# Shaping a minibinder against ribosomal RNA large subunit methyltransferase H

The target is ribosomal RNA large subunit methyltransferase H from Chromobacterium violaceum. The site combines helices and loops, with exposed nonpolar side chains bordered by charged ones.

Target sequence: MKITILAVGTKMPRWVDEAYTDYAKRFGRDITLELKEIKPEKRGGGVTAEKGIAAEHERLIAAIPPRARLVVMDERGKNWTSVKLAEGLKEWMAGGGDVVFVIGGADGLSAELKQRADVLLQLSAMTLPHGMVRVMLAEQIYRAYSILNNHPYHRE

The binder has 70 residues and meets the site with two helices.

Starting binder: SPEEPREKLEVIRNMAEHFIEFLIEQLERILQIRDPEERRRKLQQLSNLARQMLRILGHMFRRFLREFFQ

This is the structural model for those sequences.
């Protein structure tokens, strides 16, 4: 199964990329975790938050594979435990389809994308810097994977 | 390679610095909240996040020690 993180934002600090990669390489042959960066729309010069979100929405939609399960990250989404995320991961693997997690830019995501989500999921009730979101999401997906495989990571 | 352990330690250090700076910035903002109930809710949220961040740092540091010192 392929899990893709679609993240609005480019030019992350090196520590973000290295920390993300450290978790992405921990998966076994049954899961591939990949990151796909979506170019953010610049704000200013007549570009409002609303226009920026709309442009980013179009880029995100174009990058979502057909039939992929869509998980949208949102601070107002469901607050799943690691066990609940592991149950979700197990169900998605049994379904045989790919999974896409979407992380919005500075102004968040469009209402349309949130409404299309199969799951609207909270990583934290607090708004996080974009680089931290990627690292923490990769860690949470790996933690869920470790639960399914009874790897000691999830108990530490 | 002798450079690989140093590079890994730099990643852990930078991550820790960014996590701590963010937590302190959020704490300073929360302490300015005038409504006691909102302040209490935000402090609990920050505490939960800090716990999560410290767990990530701990896992990365223990992996570093296992990889290069065992």
């Amino acid at each position: 199964m392929k899990i893709t993180i679609l993240a609005v934002g480019t030019k992350m600090p090196r520590w973000v990329d290295e920390a993300y990669t450290d978790y992405a390489k921990r998966f076994g042959r049954d899961i591939t975790l990949e990151l796909k960066e979506i170019k953010p729309e610049k704000r200013g010069g007549g570009v409002t938050a609303e226009k920026g979100i709309a442009a980013e929405h179009e880029r995100l939609i174009a990058a979502i594979p057909p039939r992929a399960r869509l998980v949208v990250m949102d601070e107002r989404g469901k607050n799943w435990t690691s066990v609940k995320l592991a149950e979700g991961l197990k169900e998605w693997m049994a379904g045989g389809g790919d999974v896409v997690f979407v992380i919005g830019g500075a102004d968040g995501l469009s209402a349309e994308l949130k409404q299309r989500a199969d799951v609207l999921l909270q990583l934290s009730a607090m708004t996080l810097p974009h680089g931290m979101v990627r690292v923490m999401l990769a860690e949470q997906i790996y933690r869920a994977y470790s639960i399914l495989n009874n790897h000691p990571y999830h108990r530490e | 390679s002798p450079e690989e352990p140093r590079e890994k330690l730099e990643v852990i250090r930078n991550m820790a610095e960014h996590f701590i700076e963010f937590l302190i910035e959020q704490l300073e903002r929360i302490l300015q909240i005038r409504d006691p109930e909102e302040r209490r809710r935000k402090l609990q949220q920050l505490s939960n996040l800090a716990r999560q961040m410290l767990r990530i740092l701990g896992h990365m540091f223990r992996r570093f020690l296992r990889e290069f010192f065992q």

All structures and binding effects described here come from computation, not experiment. Each trial mutates the parent sequence, meaning the best design so far.

## Around the rim and the target's M126 loop

What happens with V11Q and G58R? The binder's V11, on helix 1, rests against target E18, while G58, on helix 2, has no lasting contact. Predicted affinity is essentially unchanged, and neither mutation is kept. Q11 reaches target R14, W15 and E18 and hydrogen-bonds to the W15 backbone, while R58 only grazes target E156. An added hydrogen bond need not improve a design.

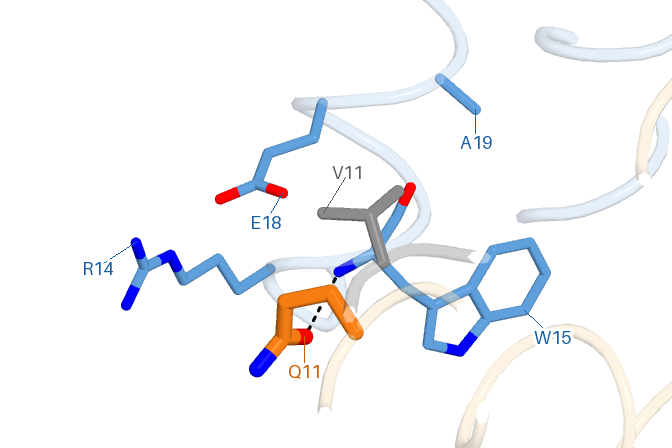
V11Q beside target R14, W15 and E18, with the old side chain gray, the new one orange and target residues blue. The close-ups each come from a single predicted structure, whose polar contacts are dashed; some don't hold up in repeat predictions, and the text doesn't count them.

How does the binder respond to M53R and R63W? M53 lies against target M136, and R63 forms a salt bridge with target D22 near the positive K25 and R26. The pair is predicted to diminish binding greatly and is dropped. The variant cannot be placed reliably, so its contacts are unknown. Burying a charge and removing a salt bridge are both plausible costs.

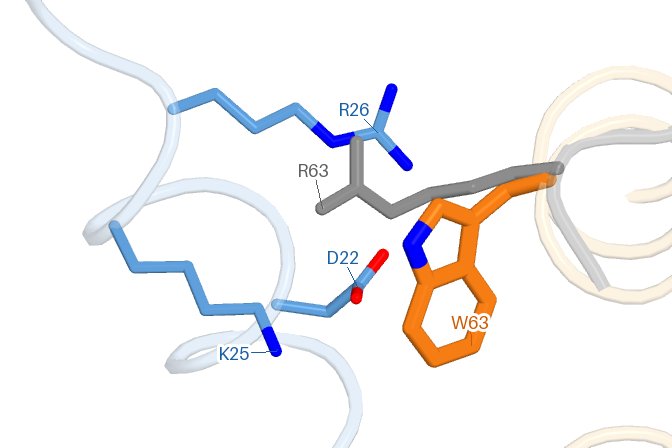
R63W near target D22, K25 and R26, with the variant overlaid on the parent's pose.

What about Q45S with L46F? Both original residues touch target M126, and Q45 also meets A125. The variant is inferior by the score. F46 still contacts M126, but the short serine hardly reaches the loop, so the ring may add too little to offset lost packing.

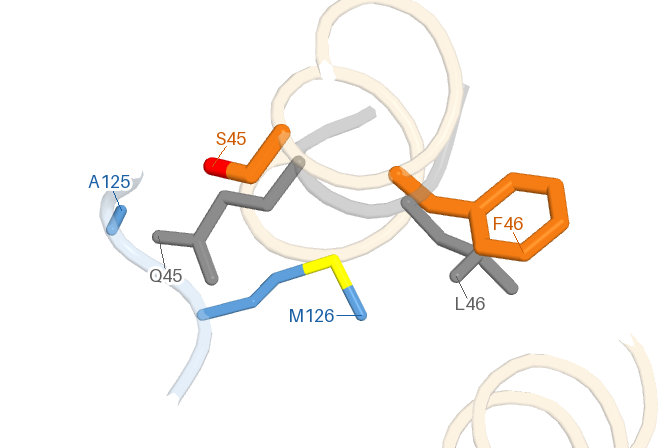
Q45S and L46F beside target A125 and M126.

Where do Q26F and L49R lead? Q26 touches target M126, while L49 sits among target M126, L128 and M136. Predicted affinity falls steeply. F26 retains its contact, whereas R49 hydrogen-bonds to target S124 and stays against L128 but leaves both methionines. A charge probably suits this oily patch poorly, though the two mutations are not tested separately.

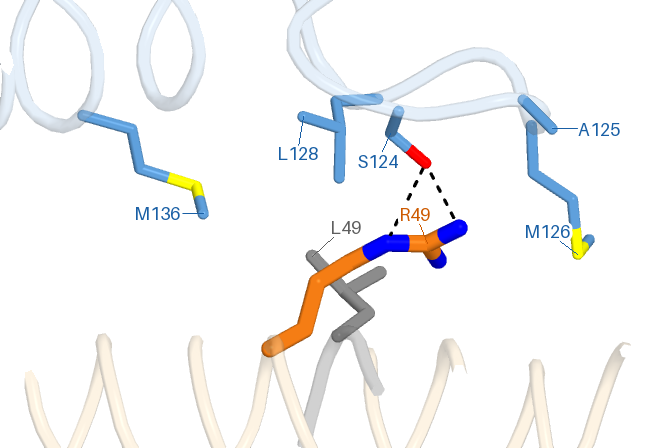
L49R among target S124, M126, L128 and M136.

## The surfaces around target W15 and M136

What follows from H18I and Q52E? H18 lies against target W15 and hydrogen-bonds to it, and Q52 rests on target M136. Together they are predicted to diminish binding. I18 keeps the packing without the bond. E52 leaves M136 and sits near target E139, where repulsion between the acids is a likely penalty.

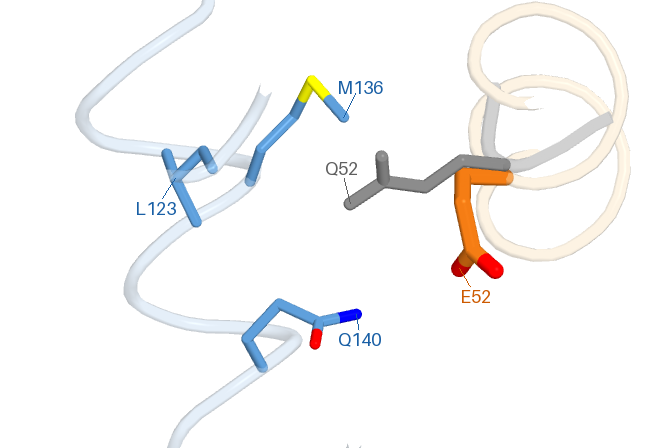
Q52E near target L123, M136 and Q140.

How do Q45M and I56V fare? Q45 meets target A125 and M126, and I56 meets M136 and E139. Predicted affinity falls. M45 holds only A125, while V56 keeps its partners and adds target Y23. The binder's L49 also loses M136, so looser packing on the target's methionines may be responsible.

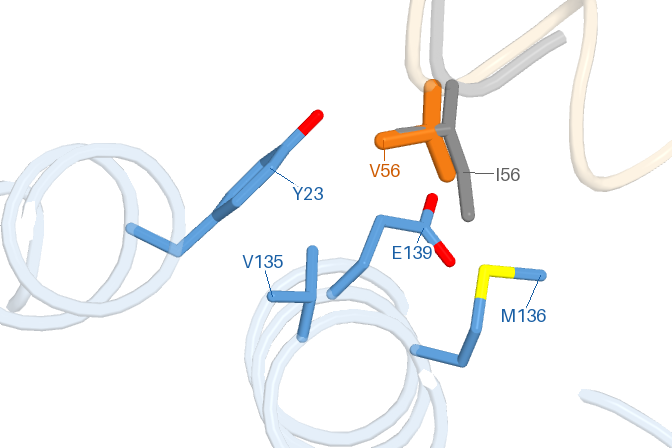
I56V beside target Y23, V135, M136 and E139.

What if I56L is paired with M15I? I56 contacts target M136 and E139, and M15 leans on target W15. This design is inferior by the score, leaving the starting binder as the parent sequence. Both new residues preserve those contacts, and I15 adds target A19. However, binder M60 loses A19 and R63 loses its salt bridge to target D22, suggesting that altered branching disturbs other side chains.

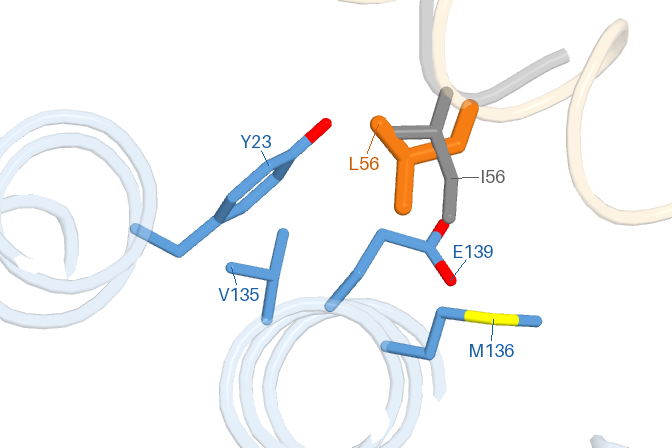
I56L beside target Y23, V135, M136 and E139.

What comes of L49V with M53L? L49 touches target M126, L128 and M136, and M53 also touches M136. Predicted affinity rises, and both mutations enter the parent sequence. V49 keeps M126 and L128, while L53 spans target M132 and M136. Farther off, binder E7 and K8 gain salt bridges to target R14 and E18, respectively. The compact nonpolar pair may seat the helices better, although neither mutation can be credited alone.

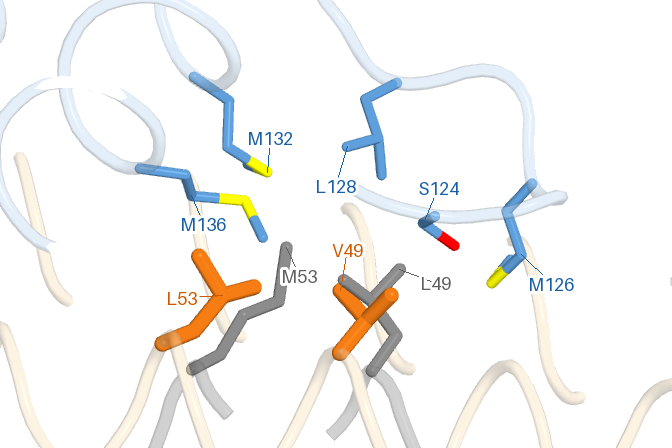
L49V and M53L against target M126, L128, M132 and M136.

How do V49I and L53H compare at the same positions? V49 covers target M126 and L128, and L53 covers M132 and M136. The variant is far inferior by the score and is discarded. I49 keeps the same partners, but H53 scarcely reaches M132 and loses M136. A polar ring is probably a poor match for these methionines.

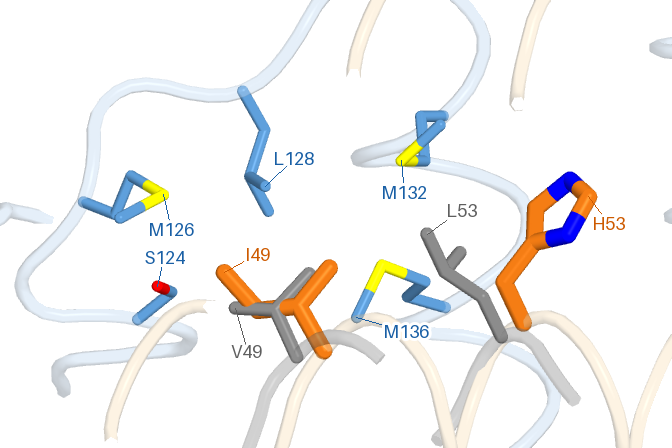
V49I and L53H near target M126, L128, M132 and M136.

What does V11Q do alongside Q52I? In this parent, V11 touches target R14, W15 and E18, and Q52 touches target M136. The pair is predicted to boost binding, and both mutations are carried forward. Q11 adds a hydrogen bond to the W15 backbone, I52 rests on M136, and binder R55 gains a salt bridge to target E139. Since V11Q brings no gain when paired with G58R, a nonpolar partner for M136 may matter more, but that comparison involves a different parent.

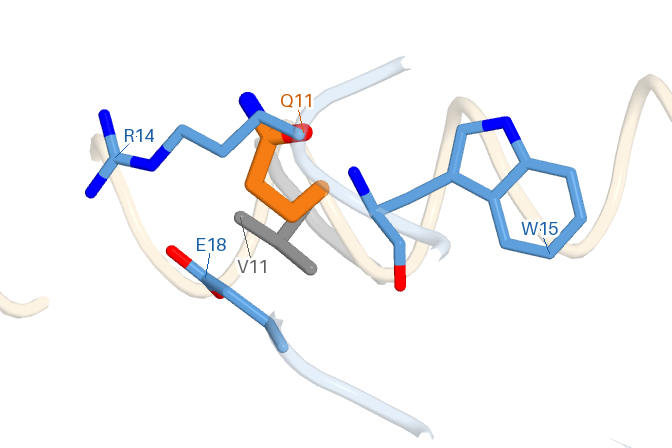
V11Q beside target R14, W15 and E18.

## The target's loop from A125 to P129

What is the effect of Q45L and L46W? Both parent residues lie against target M126. Predicted affinity holds about level, so the parent sequence stays. L45 touches target A125 and M126, while W46 only brushes M126. A gain at one position may cancel a loss at the other.

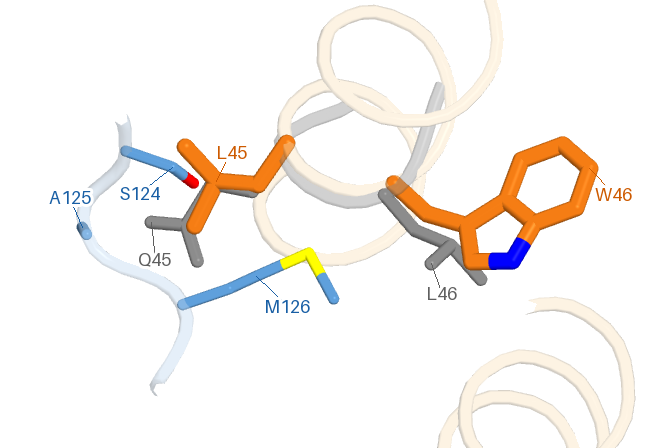
Q45L and L46W near target S124, A125 and M126.

And M15R with Q45Y? M15 contacts target W15, and Q45 contacts target M126. Predicted affinity falls sharply. No dependable arrangement of the complex emerges, so contacts cannot explain the result. A charge beside W15 or a bulky ring at the loop could each interfere.

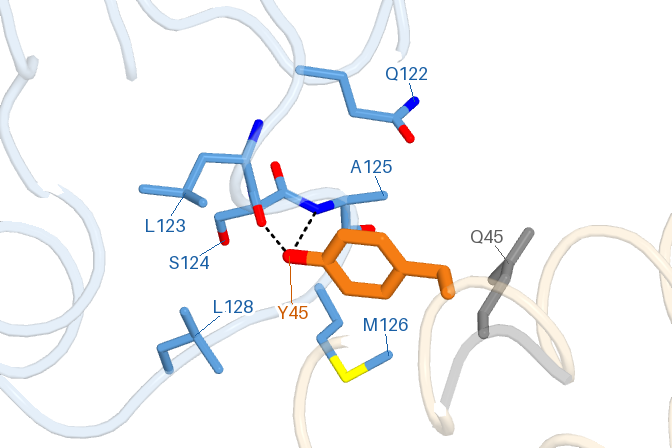
Q45Y with target S124, A125, M126 and neighboring residues.

How does the interface take F22L and L53A? F22 spreads over target M126, L128, P129 and M132, while L53 touches M132 and M136. These mutations are predicted to diminish binding substantially. L22 loses M126, and A53 makes only glancing contact with M132. Shrinking both side chains probably leaves the nonpolar center underfilled.

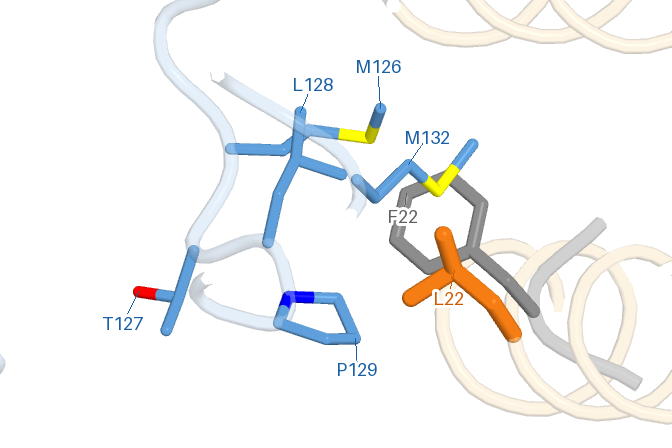
F22L beside target M126, L128, P129 and M132.

What results from F22M with R63D? F22 covers target M126, L128, P129 and M132, and R63 pairs with target D22 near R26. By the score, this variant is far inferior. M22 no longer reaches M126. D63 forms a salt bridge with R26 but faces the negative D22, trading one repulsion for another. Reduced loop coverage and the charge reversal may both contribute.

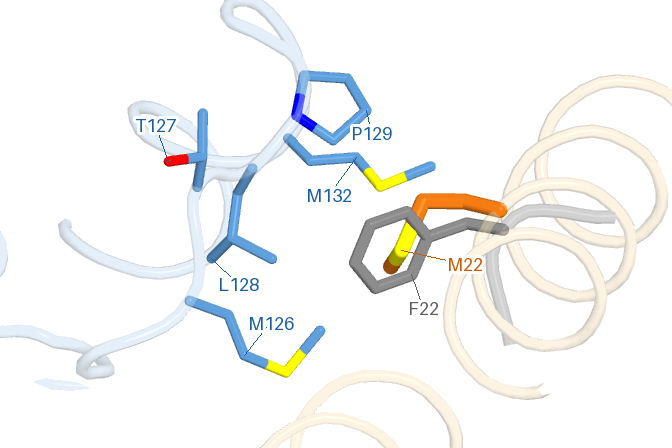
F22M beside target M126, L128, P129 and M132.

## The nonpolar center and the flank near target Y153

Where do F19V and R55F take the design? F19 links target W15 and M132. R55 forms a salt bridge with target E139, lies against R143 and Y153, and hydrogen-bonds to the E156 backbone. Predicted affinity falls. V19 loses W15 and hardly meets M132, while F55 touches Y153 and E156 without either polar interaction. Either loss could explain the decline.

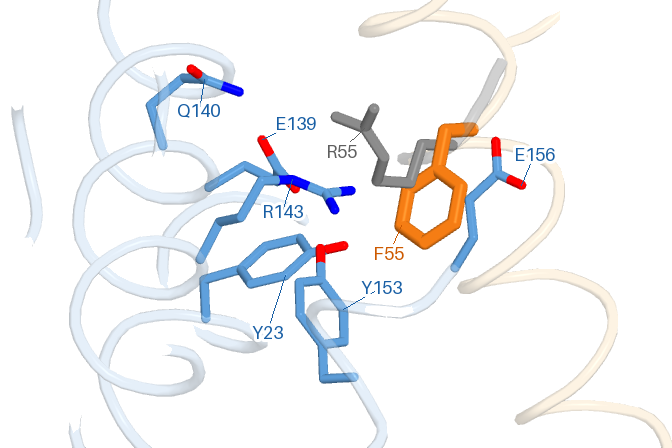
R55F among target E139, R143, Y153 and E156.

What happens with L46A and I52A? L46 rests on target M126 and I52 on target M136. The pair is predicted to diminish binding. Each alanine only skims its methionine, suggesting that a lone methyl group is too short at one or both positions.

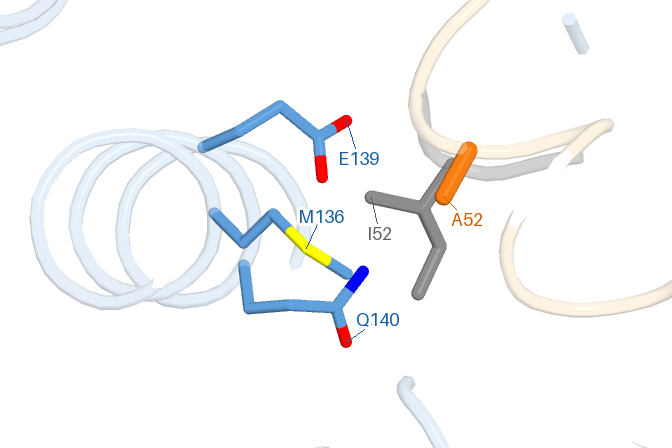
I52A near target M136, E139 and Q140.

How does F22L behave with R63T? F22 contacts target M126, L128, P129 and M132, and R63 forms its salt bridge with target D22. The result is inferior by the score. L22 retains only P129 and M132, and T63 replaces the bridge with a hydrogen bond to target R26. The decline is smaller than with F22L and L53A, hinting that R63T is easier to tolerate than L53A.

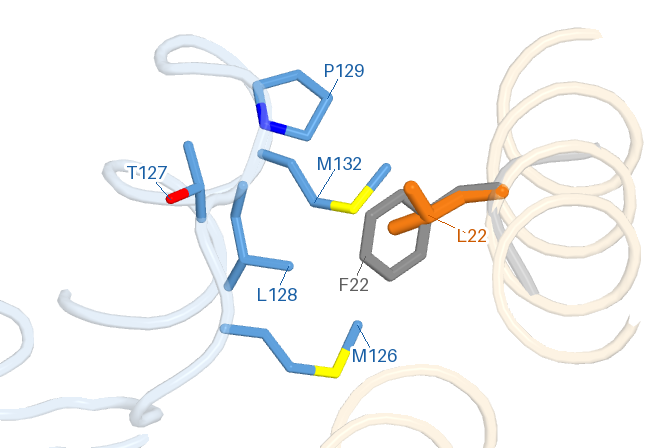
F22L near target M126, L128, P129 and M132.

What about F22M combined with R55H? F22 covers the target's loop and M132, while R55 engages target E139, R143, Y153 and E156. Predicted affinity falls a long way. M22 loses target M126 and L128. H55 hydrogen-bonds to R143 and Y153 but lacks the E139 salt bridge, and the new bonds apparently cannot offset the combined losses.

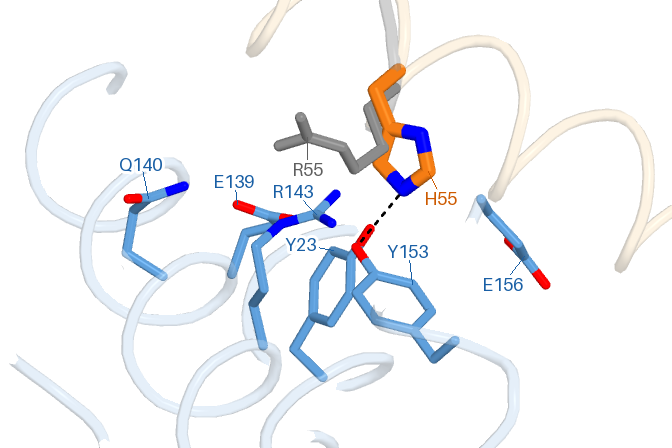
R55H among target E139, R143, Y153 and E156.

What do L53Y and H59F bring? L53 sits on target M132 and M136, while H59 hydrogen-bonds to target D22 and touches Y23, R26 and Y153. The mutations are predicted to diminish binding and are not kept. Y53 loses M136, and F59 keeps its neighbors without the hydrogen bond. Binder F19 also loses target W15 and M132, so the larger tyrosine may be crowding the center.

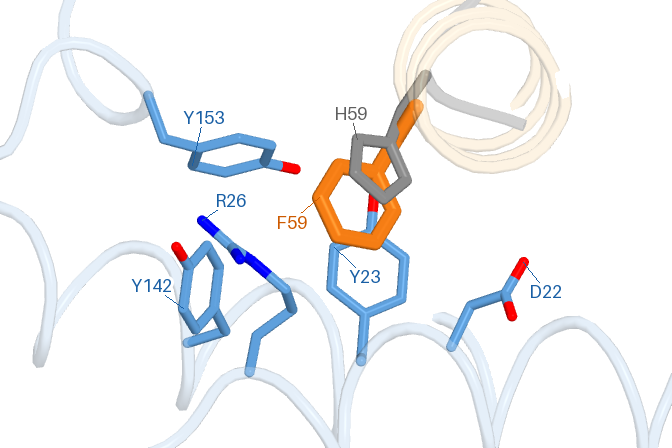
H59F among target D22, Y23, R26 and Y153.

## The interface as a whole

The best design carries V11Q, L49V, Q52I and M53L. It is far superior to the starting binder by the score, and its interface is predicted with confidence.

Final binder: SPEEPREKLEQIRNMAEHFIEFLIEQLERILQIRDPEERRRKLQQLSNVARILLRILGHMFRRFLREFFQ

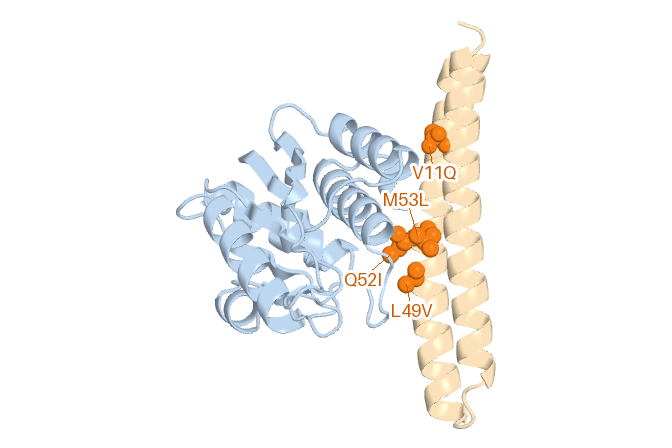
The final complex, with the target pale blue, the binder pale orange and side chains that differ from the start shown as orange spheres.

Because the mutations come in pairs, preferences at single positions remain inferences. The predictions favor a closely fitted nonpolar center over target M126, L128, P129, M132 and M136. On the binder, that means phenylalanine at 19 and 22, valine at 49, leucine at 53, and isoleucine at 52 and 56. Binder Q11, M15, H18 and F19 surround target W15, while positions 45 and 46 tolerate some change without a clear gain.

On the charged flank, the predictions favor polar partners: binder R55 for target E139, and binder H59 and R63 for target D22. They disfavor charged or polar side chains at binder positions 49 and 53, an acid at 52, smaller replacements for the phenylalanines, and either alanine or a large ring at 53. Across these trials, new hydrogen bonds do not appear to make up for lost packing in the center.